Reading an antibody interface through its substitutions

The target, a Mycobacteroides abscessus type IV secretory pathway VirD4 components-like protein, or possibly one domain of it: MTSETPDITAGITDLQSAFSVADTLLSNMTGHDRDDSSYWKAIATIPLAGLLYAVSPAGTGAGIAEARRIAGDREDTAGWLAAADTCNQPLLADALRKLIEYNPRQRASVQLIIQSALQ

The starting antibody Fv: VH: QVQLVQSGAEVKKPGSSVKVSCKASGYYFLVYLISWVRQAPGQGLEYLGIINPVNNYKNYNEKFKGRVTITADKSTSTAYMELSSLRSEDTAVYYCARSGEEFFSSGSAGLVWGQGTMVTVSS VL: DVVMTQSPLSLPVTLGQPASISCRSSQSVVDDDGNTDLYWFQQRPGQSPRRLIYEISKRDSGVPDRFSGSGSGTDFTLKISRVEAEDVGVYYCMQDIRARQTFGQGTKLEIK

Backbone model:
Amino acid sequence: MTSETPDITAGITDLQSAFSVADTLLSNMTGHDRDDSSYWKAIATIPLAGLLYAVSPAGTGAGIAEARRIAGDREDTAGWLAAADTCNQPLLADALRKLIEYNPRQRASVQLIIQSALQ
Amino acid sequence: QVQLVQSGAEVKKPGSSVKVSCKASGYYFLVYLISWVRQAPGQGLEYLGIINPVNNYKNYNEKFKGRVTITADKSTSTAYMELSSLRSEDTAVYYCARSGEEFFSSGSAGLVWGQGTMVTVSS
Amino acid sequence: DVVMTQSPLSLPVTLGQPASISCRSSQSVVDDDGNTDLYWFQQRPGQSPRRLIYEISKRDSGVPDRFSGSGSGTDFTLKISRVEAEDVGVYYCMQDIRARQTFGQGTKLEIK
Repeated sequence: MTSETPDITAGITDLQSAFSVADTLLSNMTGHDRDDSSYWKAIATIPLAGLLYAVSPAGTGAGIAEARRIAGDREDTAGWLAAADTCNQPLLADALRKLIEYNPRQRASVQLIIQSALQ
Repeated sequence: QVQLVQSGAEVKKPGSSVKVSCKASGYYFLVYLISWVRQAPGQGLEYLGIINPVNNYKNYNEKFKGRVTITADKSTSTAYMELSSLRSEDTAVYYCARSGEEFFSSGSAGLVWGQGTMVTVSS
Repeated sequence: DVVMTQSPLSLPVTLGQPASISCRSSQSVVDDDGNTDLYWFQQRPGQSPRRLIYEISKRDSGVPDRFSGSGSGTDFTLKISRVEAEDVGVYYCMQDIRARQTFGQGTKLEIK
């Protein structure tokens, strides 16, 4: 971002704050407000919250730039697995692993929404 | 253990409304979708709608022409389905159901089902 | 809406024999993103529905391996390799493209 605004993940300390930031990012997406985009936004909420939590001060502390890097390379699952392996919130770690384990085409749909939400 | 417990049976008059509750326990309520399905006596299954409690996303079966309202109360881990302008053909068992672990890949189909709530509409 | 048509609607089966239930969709159950949203449910007498199969062929936890799902395009099949007494009930296919769920009419499986 072009301002000195704090990293949006800086306020993530627990499950509720991770969900709140994820919901905010998904709600602010433009160009994806078609009939079916609300469904994919709903599906993407938990894995997005997991990614944000993993890079937040509750996780590695690497911040939003690392989340963008991980989401931006949809063929590189190593970043997603590392986020899951270091995530100390069991529900969110499981959500990240399930994103990676599921069908590649279906995974790509969720990852595309996550990538767009992080822009 | 994961459990969905629904409110008790109801007898209603035509033109009135019914609100069925679905209390969830044994899992983190906000993470999974809750769908509603009904079954008239001797008939098949019919979808009513779905809610995602985390962001209040909702999708309804268009057949009901805005008569159905689905809500969730995060503080009590309870979903509700309200059906208004009741008709005799709305007599059915109403089920709530929670989505499965495959929620990242596709679908919202119920994996864990409530016990059902019989709603009888008669004059 | 996607119409799901099951056959047969009534299926008497001899104990220990195979059973096969057909389900046809009026349009593809593969959504715009390539996801496959085809399910099978079992409803034993007096019970809530039980999900057996998701994504055409994947068995849910605790579902016996005598149940298998297959199919592609618009034609899908649930097979029971050897019917047991506990398999009596009604079986439903269901599609779930973007949470717009529609069920087949059901197939009542009975022991002869």

The site is mostly helical. Target L15, F19, I46 and L91 offer a hydrophobic surface to heavy-chain CDR-H1, CDR-H2 lies over target A42, and CDR-H3 reaches from target I46 to K98 and Y102. The light chain meets a mixed polar and aromatic region around target D36, Y39, W40 and Q106. Numbering runs sequentially along each chain and follows no antibody scheme.

Every structure here, and every verdict on whether binding rises, falls or holds, comes from computation rather than measurement. Each variant is compared with the working design, the best so far, which at first is the starting antibody.

Q: What does heavy-chain Y28S/F104W do?

A: The pair is predicted to impair binding and is dropped. Heavy-chain Y28 rests against target L15, F19 and L91, while heavy-chain F104 nestles among target I46, P47, A95, K98 and L99. Serine gives up a ring and tryptophan demands more room, so either could be responsible. The variant cannot be placed reliably, leaving its new contacts unknown.

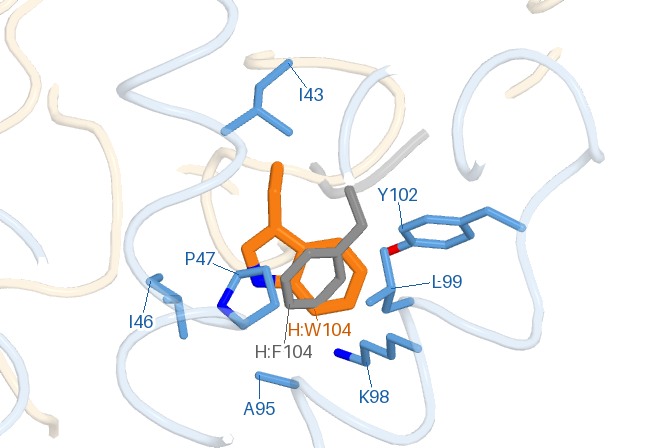
Heavy-chain F104W near target I46, K98 and L99, with the old side chain gray, the new one orange and target residues blue. Throughout, dashed lines are the polar contacts of just the one model drawn; some don't hold up in repeat predictions, and the text doesn't count them.

Q: How does heavy-chain Y28F/Y57N fare?

A: It is predicted to impair binding, so both tyrosines stay. Phenylalanine keeps the ring that meets target L15, F19 and L91, but asparagine removes the CDR-H2 ring covering target S38, Y39 and A42. Lost aromatic packing is a plausible cause, though the modelled complex is uncertain and the missing hydroxyl at position 28 may also matter.

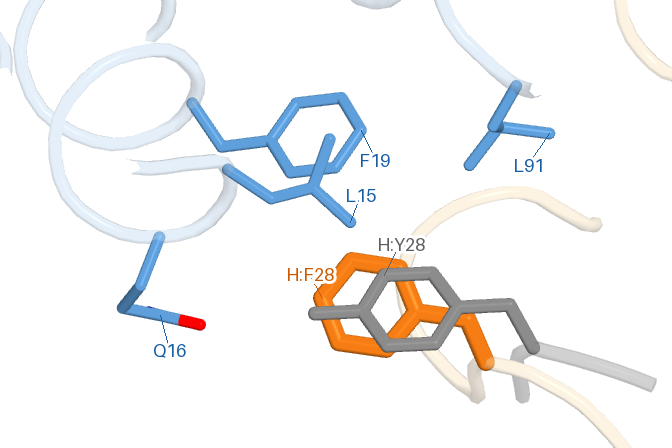
Heavy-chain Y28F beside target L15, Q16, F19 and L91.

Q: What about heavy-chain E102P/F104K, in CDR-H3?

A: Binding is predicted to be impaired, and neither is kept. Heavy-chain E102 has no lasting target contact, but proline restricts the backbone. Lysine replaces a ring with a positive charge in a largely hydrophobic spot beside target K98. With no dependable structure, both explanations are inferences.

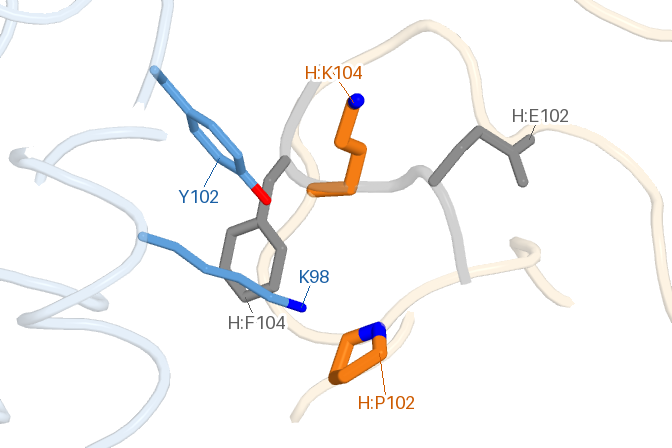
Heavy-chain E102P/F104K near target K98 and Y102, with the earlier antibody overlaid on the new pose.

Q: What happens with heavy-chain Y28I alone?

A: This is predicted to impair binding and is set aside. Isoleucine is hydrophobic, but its short, branched shape may not span target L15, F19 and L91 as tyrosine does. Where it would sit is unresolved.

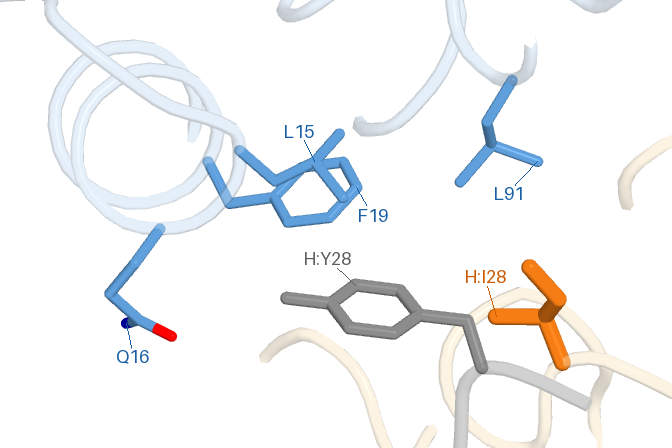
Heavy-chain Y28I with target L15, Q16, F19 and L91.

Q: And heavy-chain V31T, in the same loop?

A: Threonine is predicted to impair binding, so valine remains. Valine touches target I46 and L91, and threonine matches its shape while exchanging a methyl for a hydroxyl. No trustworthy arrangement emerges, but burying a polar group between hydrocarbon side chains is probably costly.

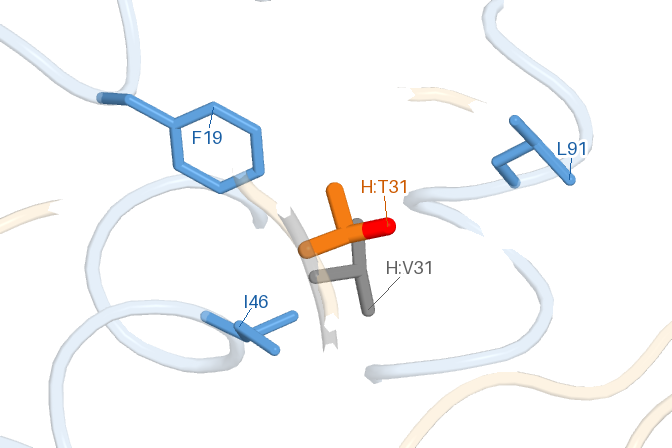
Heavy-chain V31T among target F19, I46 and L91.

Q: What follows from heavy-chain V54W/E101I?

A: The prediction is impaired binding, and the working design stands. Heavy-chain V54 fits against target F19 and T45, where tryptophan may be too bulky. Heavy-chain E101 forms a salt bridge with target K98, which isoleucine cannot do. The model is too uncertain to show how either replacement settles.

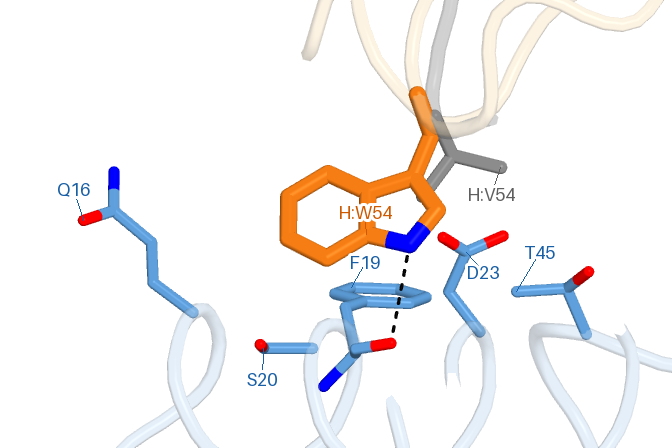
Heavy-chain V54W near target F19, D23 and T45.

Q: Suppose heavy-chain V54Y comes with light-chain E55A?

A: Together they are predicted to impair binding and are discarded. Another large ring may crowd target F19 and T45, although its placement is unclear. Light-chain E55, in CDR-L2, makes no consistent target contact, but removing its charge could act indirectly.

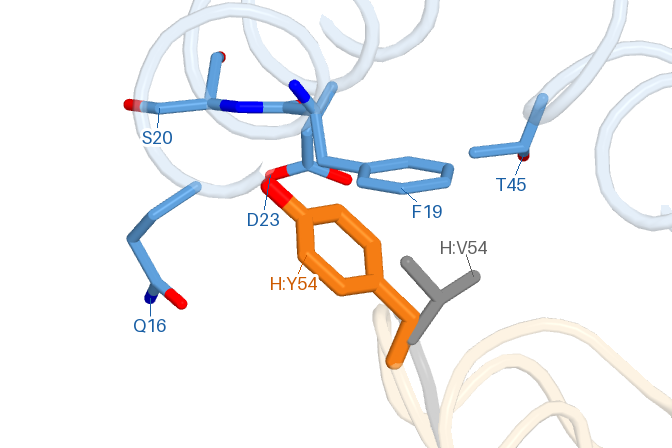
Heavy-chain V54Y near target F19, D23 and T45.

Q: Where does heavy-chain N56G/F104V lead?

A: It is predicted to impair binding and goes no further. Valine probably cannot fill the space that phenylalanine occupies between target I46 and L99. Heavy-chain N56 has no regular partner on the target, yet glycine could loosen CDR-H2. No reliable complex is available to separate these possibilities.

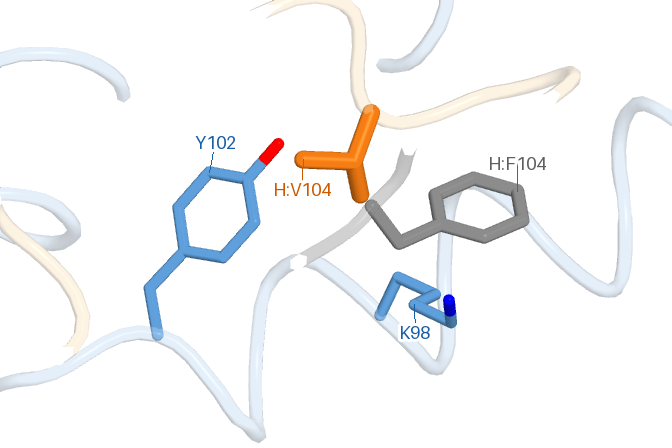
Heavy-chain F104V with target K98 and Y102, the earlier antibody superimposed on the new pose.

Q: What comes of heavy-chain F103Y with light-chain R98Y?

A: Impaired binding is predicted, so both original residues stay. Heavy-chain F103 leans on target I46, where an added hydroxyl may be unwelcome. Light-chain R98, in CDR-L3, pairs with the negative charge of target D36, and tyrosine cannot supply that salt bridge. The new contacts are undetermined.

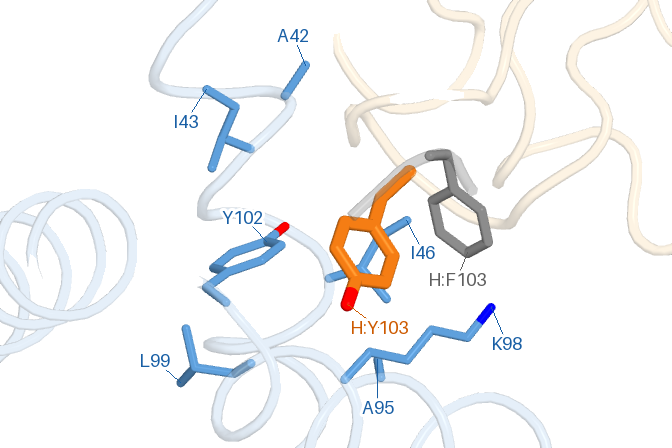
Heavy-chain F103Y near target I46, L99 and Y102, with the earlier antibody overlaid on the new pose.

Q: How does heavy-chain E101I behave by itself?

A: Alone, it is predicted to impair binding and is rejected, so the earlier paired result need not reflect heavy-chain V54W. Glutamate lies by target K98 and D94, and a branched hydrocarbon may suit these charged surroundings poorly. The variant's position on the target remains in doubt.

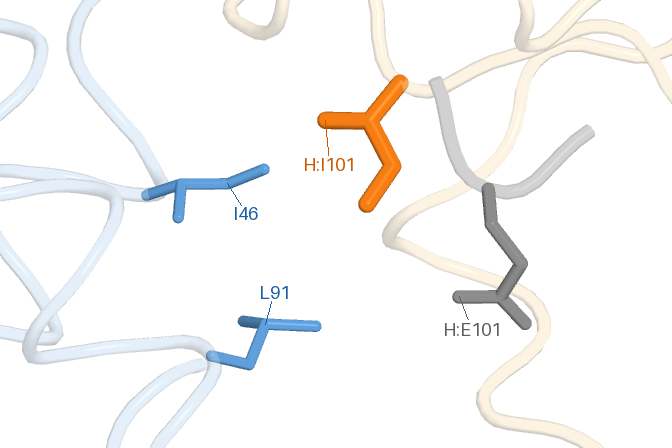
Heavy-chain E101I with target I46 and L91, the earlier antibody superimposed on the new pose.

Q: What about heavy-chain E101D with light-chain N35F?

A: This pair is predicted to improve binding greatly and becomes the working design. The shorter aspartate still touches target K98, but loses both the salt bridge and the close approach to the like charge of target D94. That bridge therefore seems dispensable here. In CDR-L1, phenylalanine trades a hydrogen bond to target Q106 for packing against target W40, Y102 and Q106.

The antibody also shifts. Heavy-chain F103 gains target P47 and Y102, heavy-chain F104 leaves target P47 and K98, and light-chain D33 forms a salt bridge with target R34. Less repulsion, more aromatic contact and the shift could all contribute.

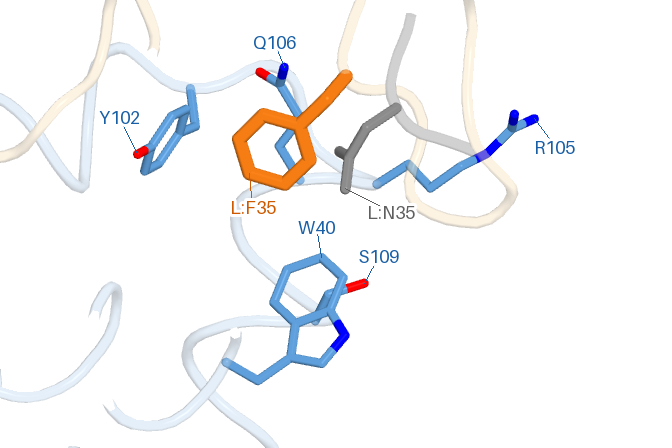
Light-chain N35F among target W40, Y102 and Q106.

Q: What does heavy-chain N52F do in CDR-H2?

A: It is predicted to improve binding and is carried forward. Asparagine only grazes target A42 in the working design, whereas phenylalanine covers both A42 and I46. The added hydrophobic contact apparently outweighs losses elsewhere: light-chain D33 parts from target R34 and S109, and light-chain F35 from target Y102.

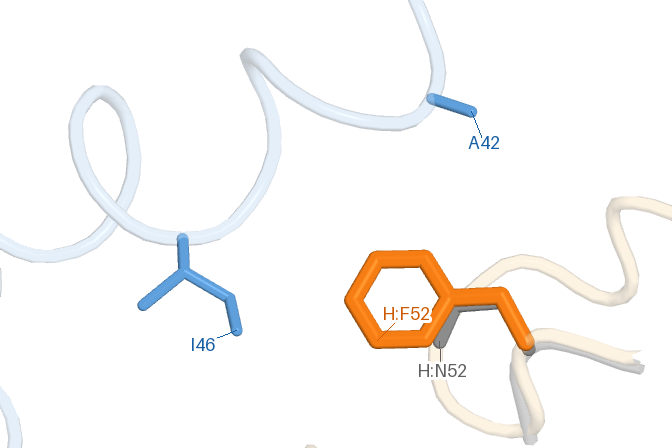
Heavy-chain N52F beside target A42 and I46.

Q: How does heavy-chain V31I fare alongside light-chain A99F?

A: Binding is predicted to improve, and both join the working design. Isoleucine meets target F19, I46 and L91, just as valine does by this stage. In CDR-L3, alanine no longer holds a stable contact, while phenylalanine reaches target Y39 and I43, a plausible source of the gain. Light-chain D32 also adds a backbone hydrogen bond to target R105, light-chain D33 regains target S109, and light-chain R98 meets target W40.

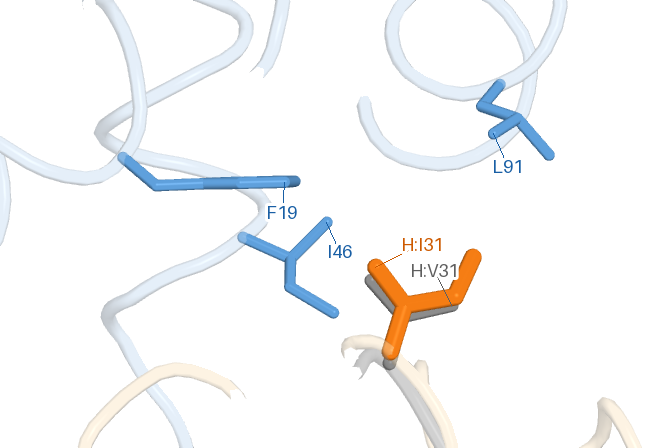
Heavy-chain V31I among target F19, I46 and L91.

Q: What happens with heavy-chain Y28F/L111G?

A: The combination is predicted to impair binding and is dropped. Phenylalanine keeps tyrosine's contacts with target L15, F19 and L91, and neither residue at heavy-chain 111 steadily engages the target, so local contacts do not explain the result. Glycine may unsettle CDR-H3, or the hydroxyl may matter. Elsewhere, light-chain D33 loses its hydrogen bond and packing with target S109, while heavy-chain N55 gains a hydrogen bond to the backbone of target A42.

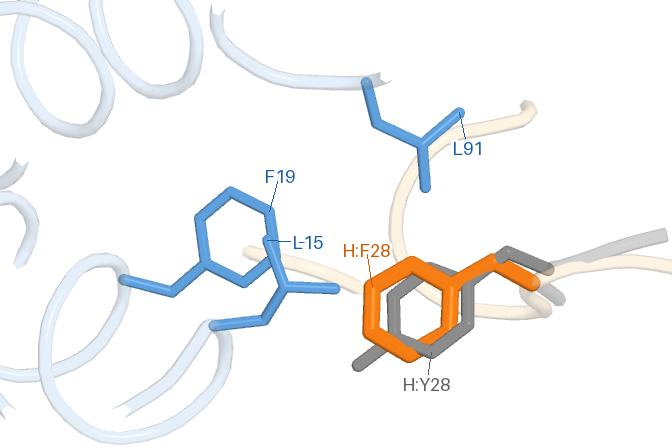
Heavy-chain Y28F beside target L15, F19 and L91.

Q: And heavy-chain S105D with light-chain F35N?

A: Predicted binding is about unchanged, and the working design is retained. Heavy-chain 105 exchanges packing against target Y102 for a backbone hydrogen bond to it. Light-chain 35 gives up target Y102 and V110 but recovers its hydrogen bond to Q106. Polar contacts may offset the lost packing, which cautions against crediting the earlier large gain to light-chain N35F alone.

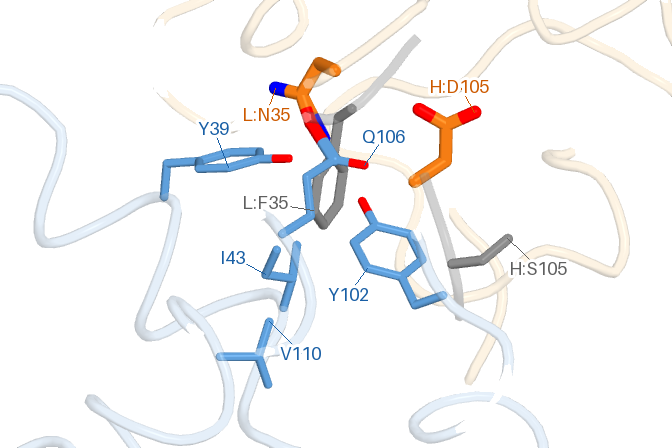
Light-chain F35N and heavy-chain S105D near target Y102, Q106 and V110.

Q: What follows from heavy-chain I31V/F52L?

A: The pair is predicted to leave binding much the same and is not adopted. Valine keeps isoleucine's contacts with target F19, I46 and L91, while leucine holds target A42 but loses I46. Smaller hydrophobic residues thus appear adequate, at least together, and reaching I46 from heavy-chain 52 may be optional.

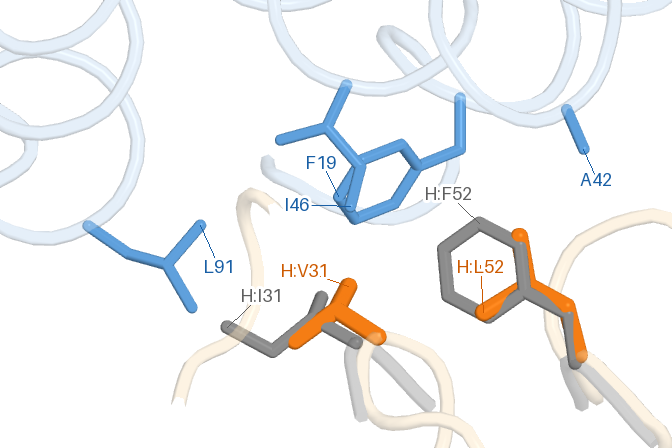
Heavy-chain I31V/F52L with target F19, A42, I46 and L91.

The best design overall carries heavy-chain V31I/N52F/E101D and light-chain N35F/A99F. It is predicted to bind far better than the start, with a confidently modelled interface.

Its sequence: VH: QVQLVQSGAEVKKPGSSVKVSCKASGYYFLIYLISWVRQAPGQGLEYLGIIFPVNNYKNYNEKFKGRVTITADKSTSTAYMELSSLRSEDTAVYYCARSGDEFFSSGSAGLVWGQGTMVTVSS VL: DVVMTQSPLSLPVTLGQPASISCRSSQSVVDDDGFTDLYWFQQRPGQSPRRLIYEISKRDSGVPDRFSGSGSGTDFTLKISRVEAEDVGVYYCMQDIRFRQTFGQGTKLEIK

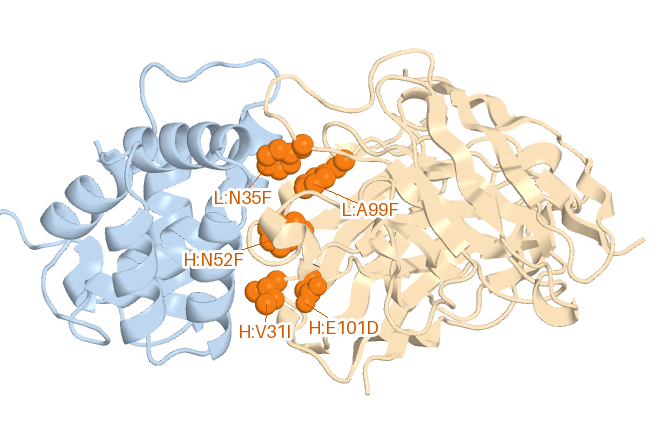
The whole final complex, with the target pale blue, the antibody pale orange and side chains that differ from the start as orange spheres.

The predictions favor broad hydrophobic coverage of this target's helices. On the heavy chain, that means tyrosine at 28 over target L15, F19 and L91, valine or isoleucine at 31, and phenylalanine or leucine at 52 against target A42. Keeping heavy-chain V54 by target F19, heavy-chain Y57 by target Y39, and heavy-chain F103 and F104 by target I46 is also favored, though that evidence comes from paired substitutions. Heavy-chain 101 appears to want an acidic residue, with aspartate in the best design.

On the light chain, the predictions favor phenylalanine at 99 against target Y39 and I43 and arginine at 98 opposite target D36. Position 35, beside target Q106, accepts phenylalanine, or asparagine when heavy-chain S105D accompanies it. The clearest things to avoid are heavy-chain Y28I, V31T and E101I, each predicted to impair binding alone. Large rings at heavy-chain 54, replacements for heavy-chain F104, and new glycines or prolines in the heavy-chain loops are disfavored with less certainty.